The binder covered a largely hydrophobic surface of dihydrofolate reductase from a Saprospiraceae bacterium, where strands are flanked by helices and by a long loop rich in acidic residues. It was an 80-residue minibinder with three helices.

Target sequence: MNRRKIILNLCTSLDFFIEGANGEIDWCFIDQDYSMTEFLGKIDTILFGRKSYEQLIELMPEGFPGKTRVVCSNNPDYAPQDVRVIRGDLKTEVASLIQESGLDIWLFGGSVLASAMLEEGLIDSLMISVHPLLLGKGKPLFPDLLSRVPLELTDCRTFSTGLVQLYYSVLHS

Starting binder sequence: MSRRGSSSTRRQRVLAEIMELYKRVQKPKKKAKKKDDDEEAEEELEELRKEIVKKIKELMKEFGISEAQLFILFMIILSR

At the start, binder helix 3 made most of the contacts, lying against target residues including I25, I30, M36, W106 and F108, while helices 1 and 2 touched the edges of the site. All structures and outcomes described here were computed, and none was tested experimentally.

## Design 1

I52V, V53S and A68K together weakened predicted binding. In the starting binder, helix 2 had met target L59 through I52 and, marginally, V53, while A68 in helix 3 sat against target M36 and T37. The edited binder could not be placed reliably. Reduced hydrophobic contact or crowding by the long lysine could have been responsible.

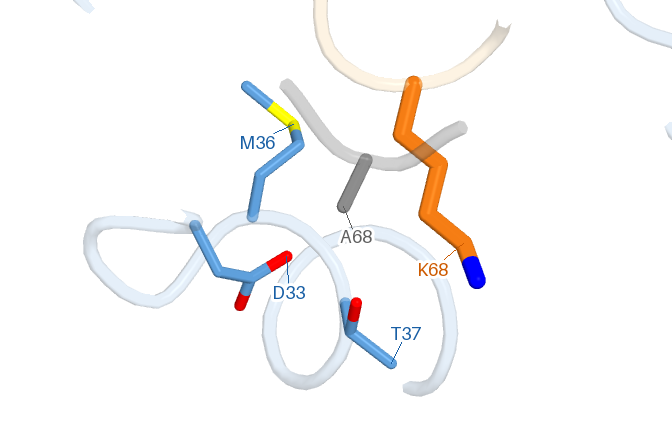
Binder edit A68K near target D33, M36 and T37, with the old side chain in gray, the new one in orange and target residues in blue. The close-ups each come from a single predicted structure, whose polar contacts are dashed; the text goes by what most predictions agree on, which may be fewer bonds.

## Design 2

K23S, A68K and L73F also came out behind the starting binder in the prediction, with no dependable binding arrangement. Binder K23 had hydrogen-bonded to the backbone of target N22, and L73 had grazed target I30. The recurrence of A68K cast suspicion on lysine there, although it was never tried alone.

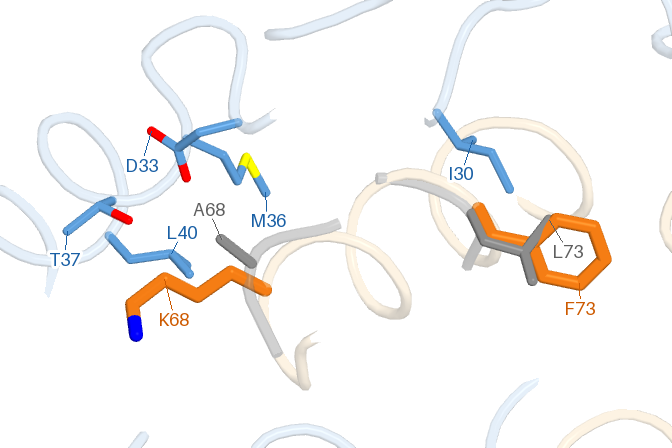
Binder edits A68K and L73F near target I30, M36 and T37.

## Design 3

L15Y and I72L strengthened predicted binding, and this design became the current lead. In helix 1, L15 had only brushed target D26 and I30, whereas the tyrosine lay against target I25, D26 and C28 and hydrogen-bonded to the C28 backbone. Binder L72 kept the isoleucine's contacts with target I30, Y34 and M36. A closer fit to the target loop plausibly helped, but the edits were not separated and other contacts also changed.

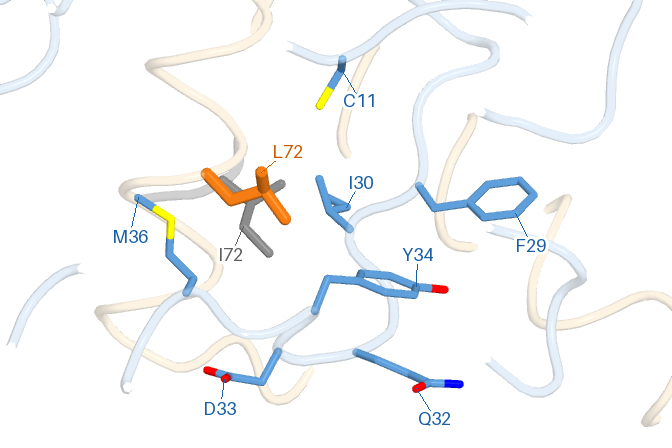
Binder edit I72L beside target I30, Y34 and M36.

## Design 4

With I56M, A68E and F71Y, predicted affinity was lower than for the current lead. Binder E68 exchanged alanine's contact with target M36 for T37 and brought a negative charge near target D33, a likely source of repulsion. Y71 reached target P65 but left target M60, and position 56 remained at the fringe of target L59.

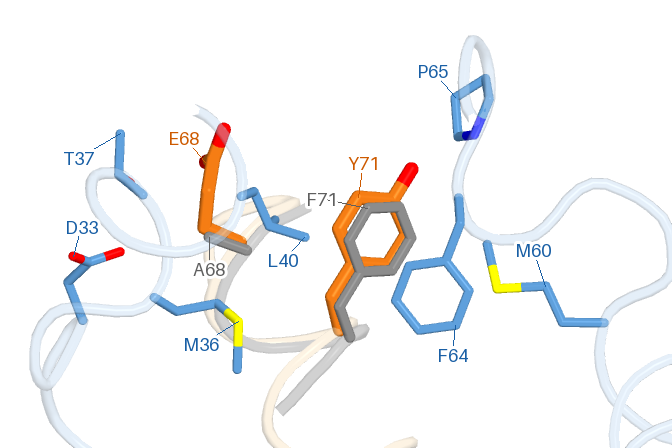
Binder edits F71Y and A68E near target D33, T37, F64 and P65.

## Design 5

The pair Y22F and L78H was predicted to be deleterious. Without its hydroxyl, binder residue 22 lost the hydrogen bond to target Q55 and retained only target L59. Binder L78 had nestled among target Q55, L56, L59 and F108, but the more polar histidine made no lasting contact with this mostly hydrophobic patch. Either loss could explain the result.

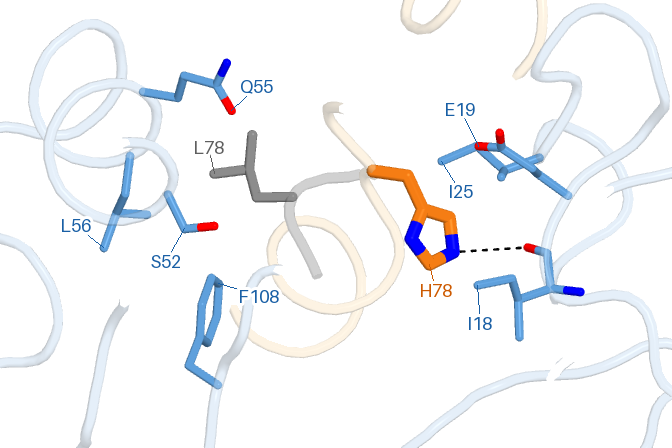
Binder edit L78H near target Q55, L56 and F108.

## Design 6

V53I, F74Y and R80A made the modelled interaction much weaker, leaving no reliable placement. Binder R80 had formed a salt bridge with target E19 and a hydrogen bond to the backbone of target G23, and an alanine side chain can make neither. F74Y added a hydroxyl to a ring that had lain against hydrophobic target L56, L59 and M60, while V53I enlarged a residue touching target P61.

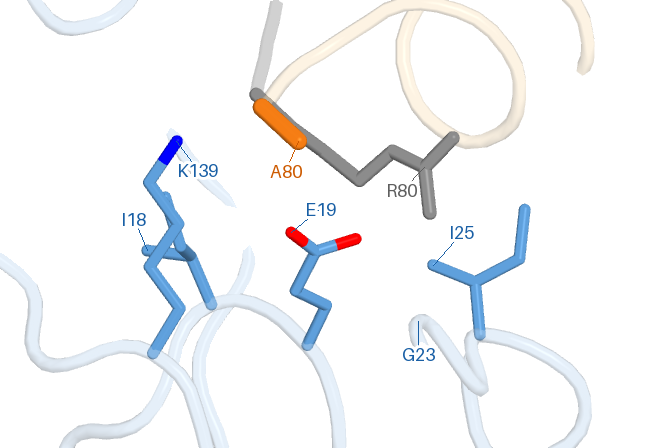
Binder edit R80A near target E19, G23 and I25.

## Design 7

S7R and S8L were predicted to be neutral together and were not kept. Binder S7 had hydrogen-bonded to target D31, but neither new residue held a steady contact, suggesting that this end of helix 1 contributed little.

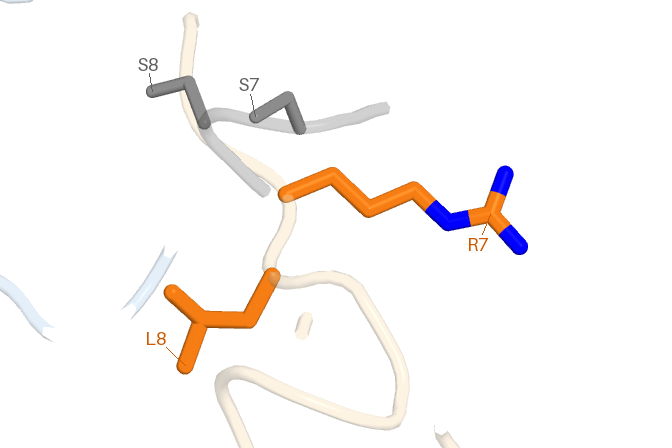
Binder edits S7R and S8L, with the old binder laid onto the new pose and no target residue near enough to draw.

## Design 8

Predicted affinity was far lower with I76M, I77A and L78I, and the binder's position became uncertain. At the end of helix 3, I76 had touched target C11, I25 and C28, I77 had met target I25, and L78 had occupied the patch around target L56 and F108. All three replacements were nonpolar, so size and shape probably mattered here as well as hydrophobicity.

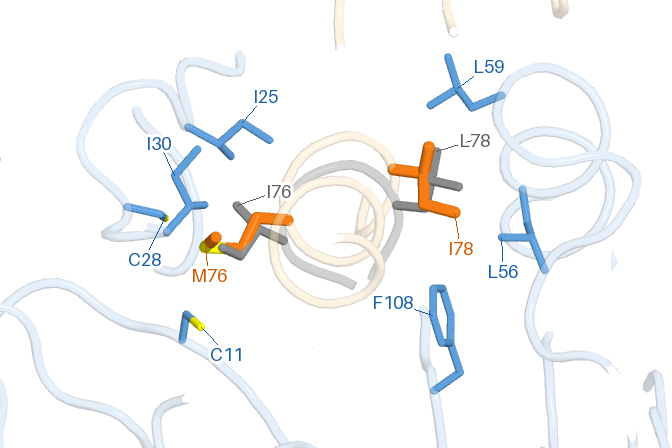
Binder edits L78I and I76M near target C11, I25, L56 and F108.

## Design 9

R4S, I52V and M75Q fell behind the current lead in the prediction. Binder M75 had rested on target strand residues N9 and W106. Glutamine kept the W106 contact and hydrogen-bonded to the N9 backbone, which may not have repaid the cost of burying an amide. The shorter V52 scarcely reached target L59, and position 4 had no stable contact before or after.

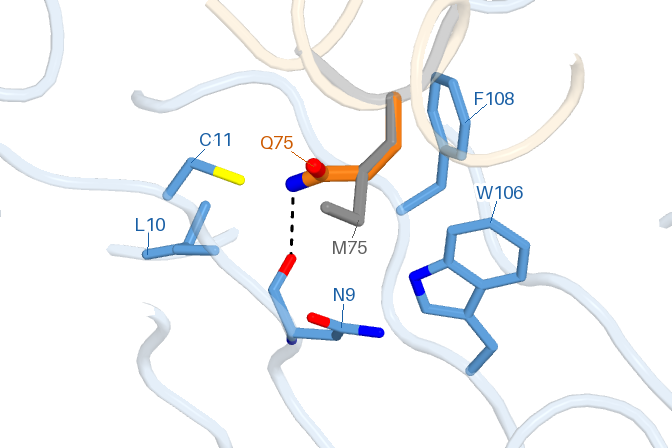
Binder edit M75Q beside target N9 and W106.

## Design 10

I56V with L73D was predicted to be strongly deleterious, and no trustworthy complex emerged. Binder L73 had lain against target I30, while I56 had only skimmed target L59. Aspartate probably suited neither the nonpolar I30 nor the acidic loop around it, although its effect was not isolated.

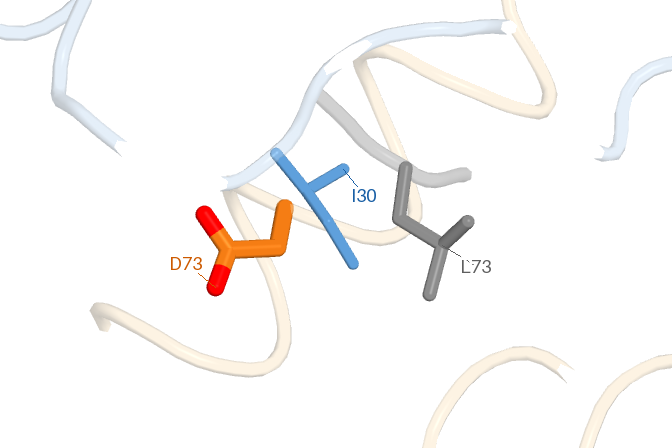
Binder edit L73D beside target I30.

## Design 11

Predicted binding was much weaker after Y22N and Q69H. Binder Y22 had hydrogen-bonded to target Q55 and touched target L59, while Q69 had hydrogen-bonded to the backbone of target I30. The new arrangement was too uncertain to interpret, but the shorter asparagine and more rigid histidine may have been unable to reproduce these bonds.

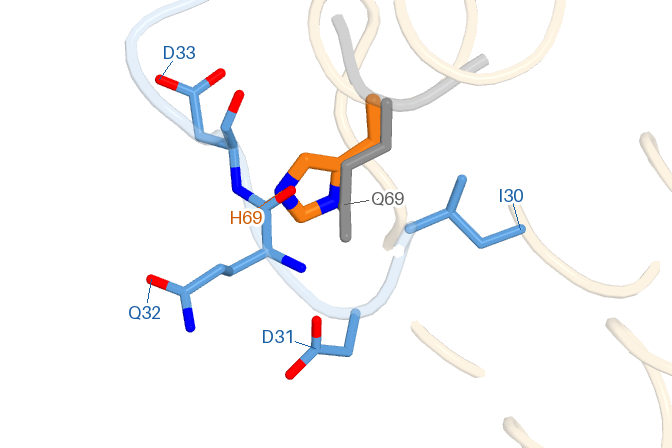
Binder edit Q69H near target I30, D31 and Q32.

## Design 12

Y15K, V25L and L72F weakened the modelled interaction. Binder K15 hydrogen-bonded to the backbone of target D26 and C28 but lost the ring's packing against target I25 and C28. F72 left target I30 and reached target C11 and S129, and binder L25 loosened the contact with target E58. The new contacts apparently did not compensate for those lost.

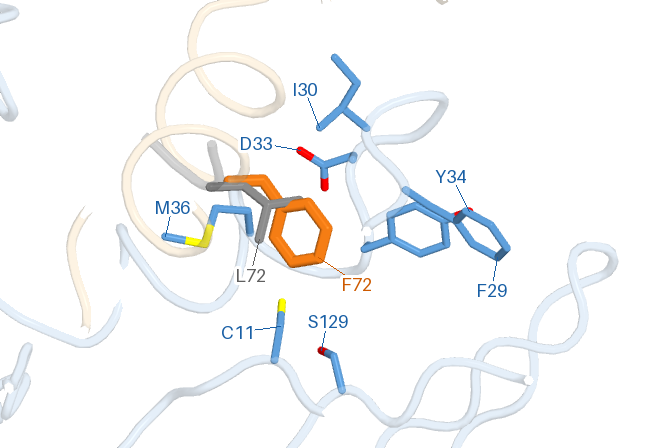
Binder edit L72F among target C11, Y34, M36 and S129.

## Design 13

F71V, F74W and I76L lowered predicted affinity. Each of these helix 3 positions lost a hydrophobic partner: V71 traded target M60 for W106, W74 lost target L56, and L76 lost target I25. The helix seemed to fit less closely, though no single edit could be blamed.

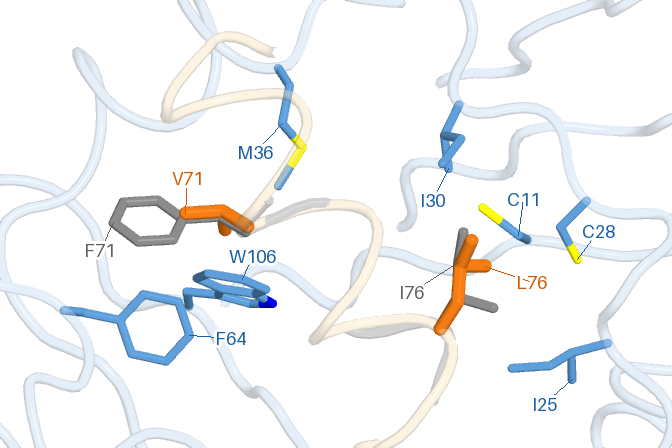
Binder edits F71V and I76L near target I25, C28, F64 and W106.

## Design 14

S7R, Q26E and F71Y came out ahead in the prediction and were carried into the current lead. Binder R7 replaced serine's hydrogen bond to target D31 with a salt bridge. Y71 added target P65 while keeping target L40, M60 and F64, and E26 made no steady contact where glutamine had grazed target Q55 and E58. S7R and F71Y had each appeared earlier without a gain, so the accompanying edits probably mattered.

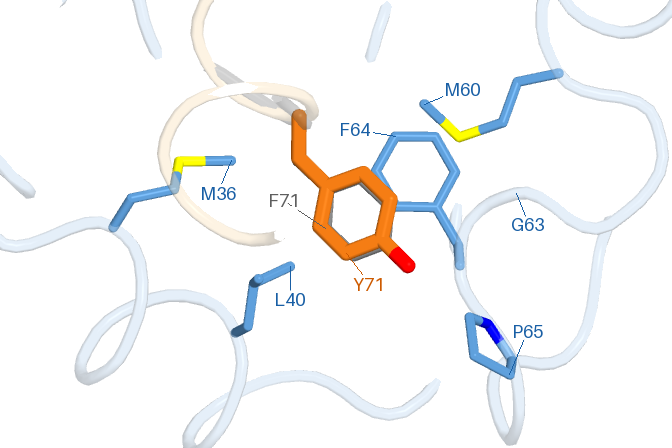
Binder edit F71Y among target L40, M60, F64 and P65.

## Design 15

With M19F, Y71G and S79T, predicted binding was stronger again, and all three were kept. Binder M19 had lacked a stable contact in the current lead, whereas phenylalanine lay against target I25, D26 and I30. G71 gave up nearly all of the tyrosine's packing, and T79 touched target F108 as serine had. The binder shifted, bringing K23 against target G23 and E24 and drawing Y15 off target I25. The new ring or the shift may have offset the loss at position 71.

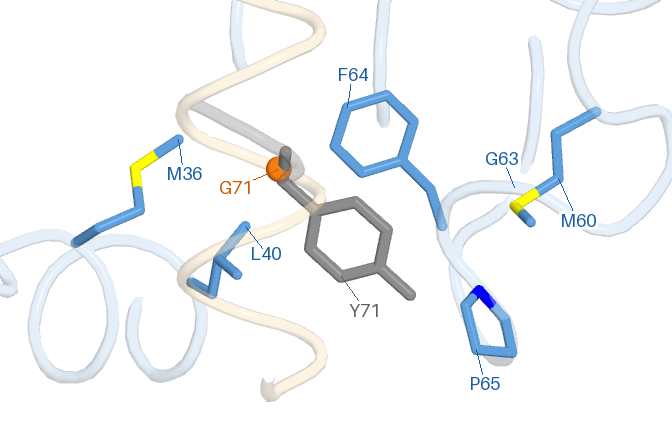
Binder edit Y71G near target M36, L40, F64 and P65.

## The resulting binder and the target's preferences

Design 15 was the best overall, with a confidently modelled interface and far stronger predicted binding than the start. It carried S7R, L15Y, M19F, Q26E, F71G, I72L and S79T.

Final binder sequence: MSRRGSRSTRRQRVYAEIFELYKRVEKPKKKAKKKDDDEEAEEELEELRKEIVKKIKELMKEFGISEAQLGLLFMIILTR

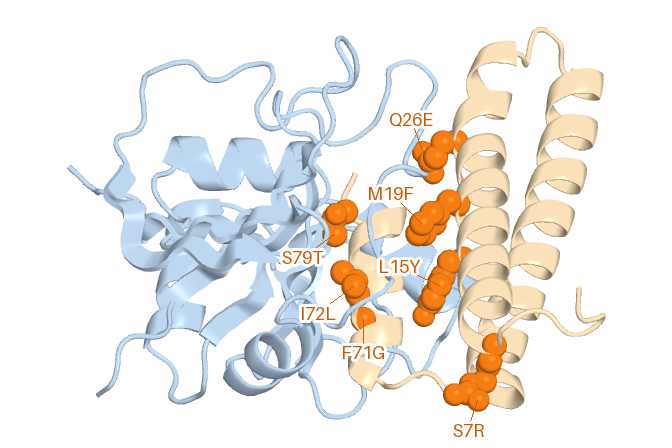
The whole final complex, with the target in pale blue, the binder in pale orange and side chains that differ from the start as orange spheres.

Because edits always came in groups, the preferences at each position are inferences. The predictions favored a closely fitting hydrophobic face on helix 3: F74 and L78 against target L56 and L59, M75 against target N9 and W106, I76 and I77 against target I25, and leucines at 72 and 73 against target I30. Around this core they favored aromatic rings at binder positions 15 and 19 on the target loop, Y22 hydrogen-bonded to target Q55, I52 against target L59, and R80 paired with target E19. Binder position 68 fared best as alanine, and position 71 needed no large side chain in the shifted pose.

The predictions disfavored designs that placed a charge at binder position 68 or 73, added polarity at 74, 75 or 78, reshaped the side chains at 76 to 78, or removed Y22 or R80.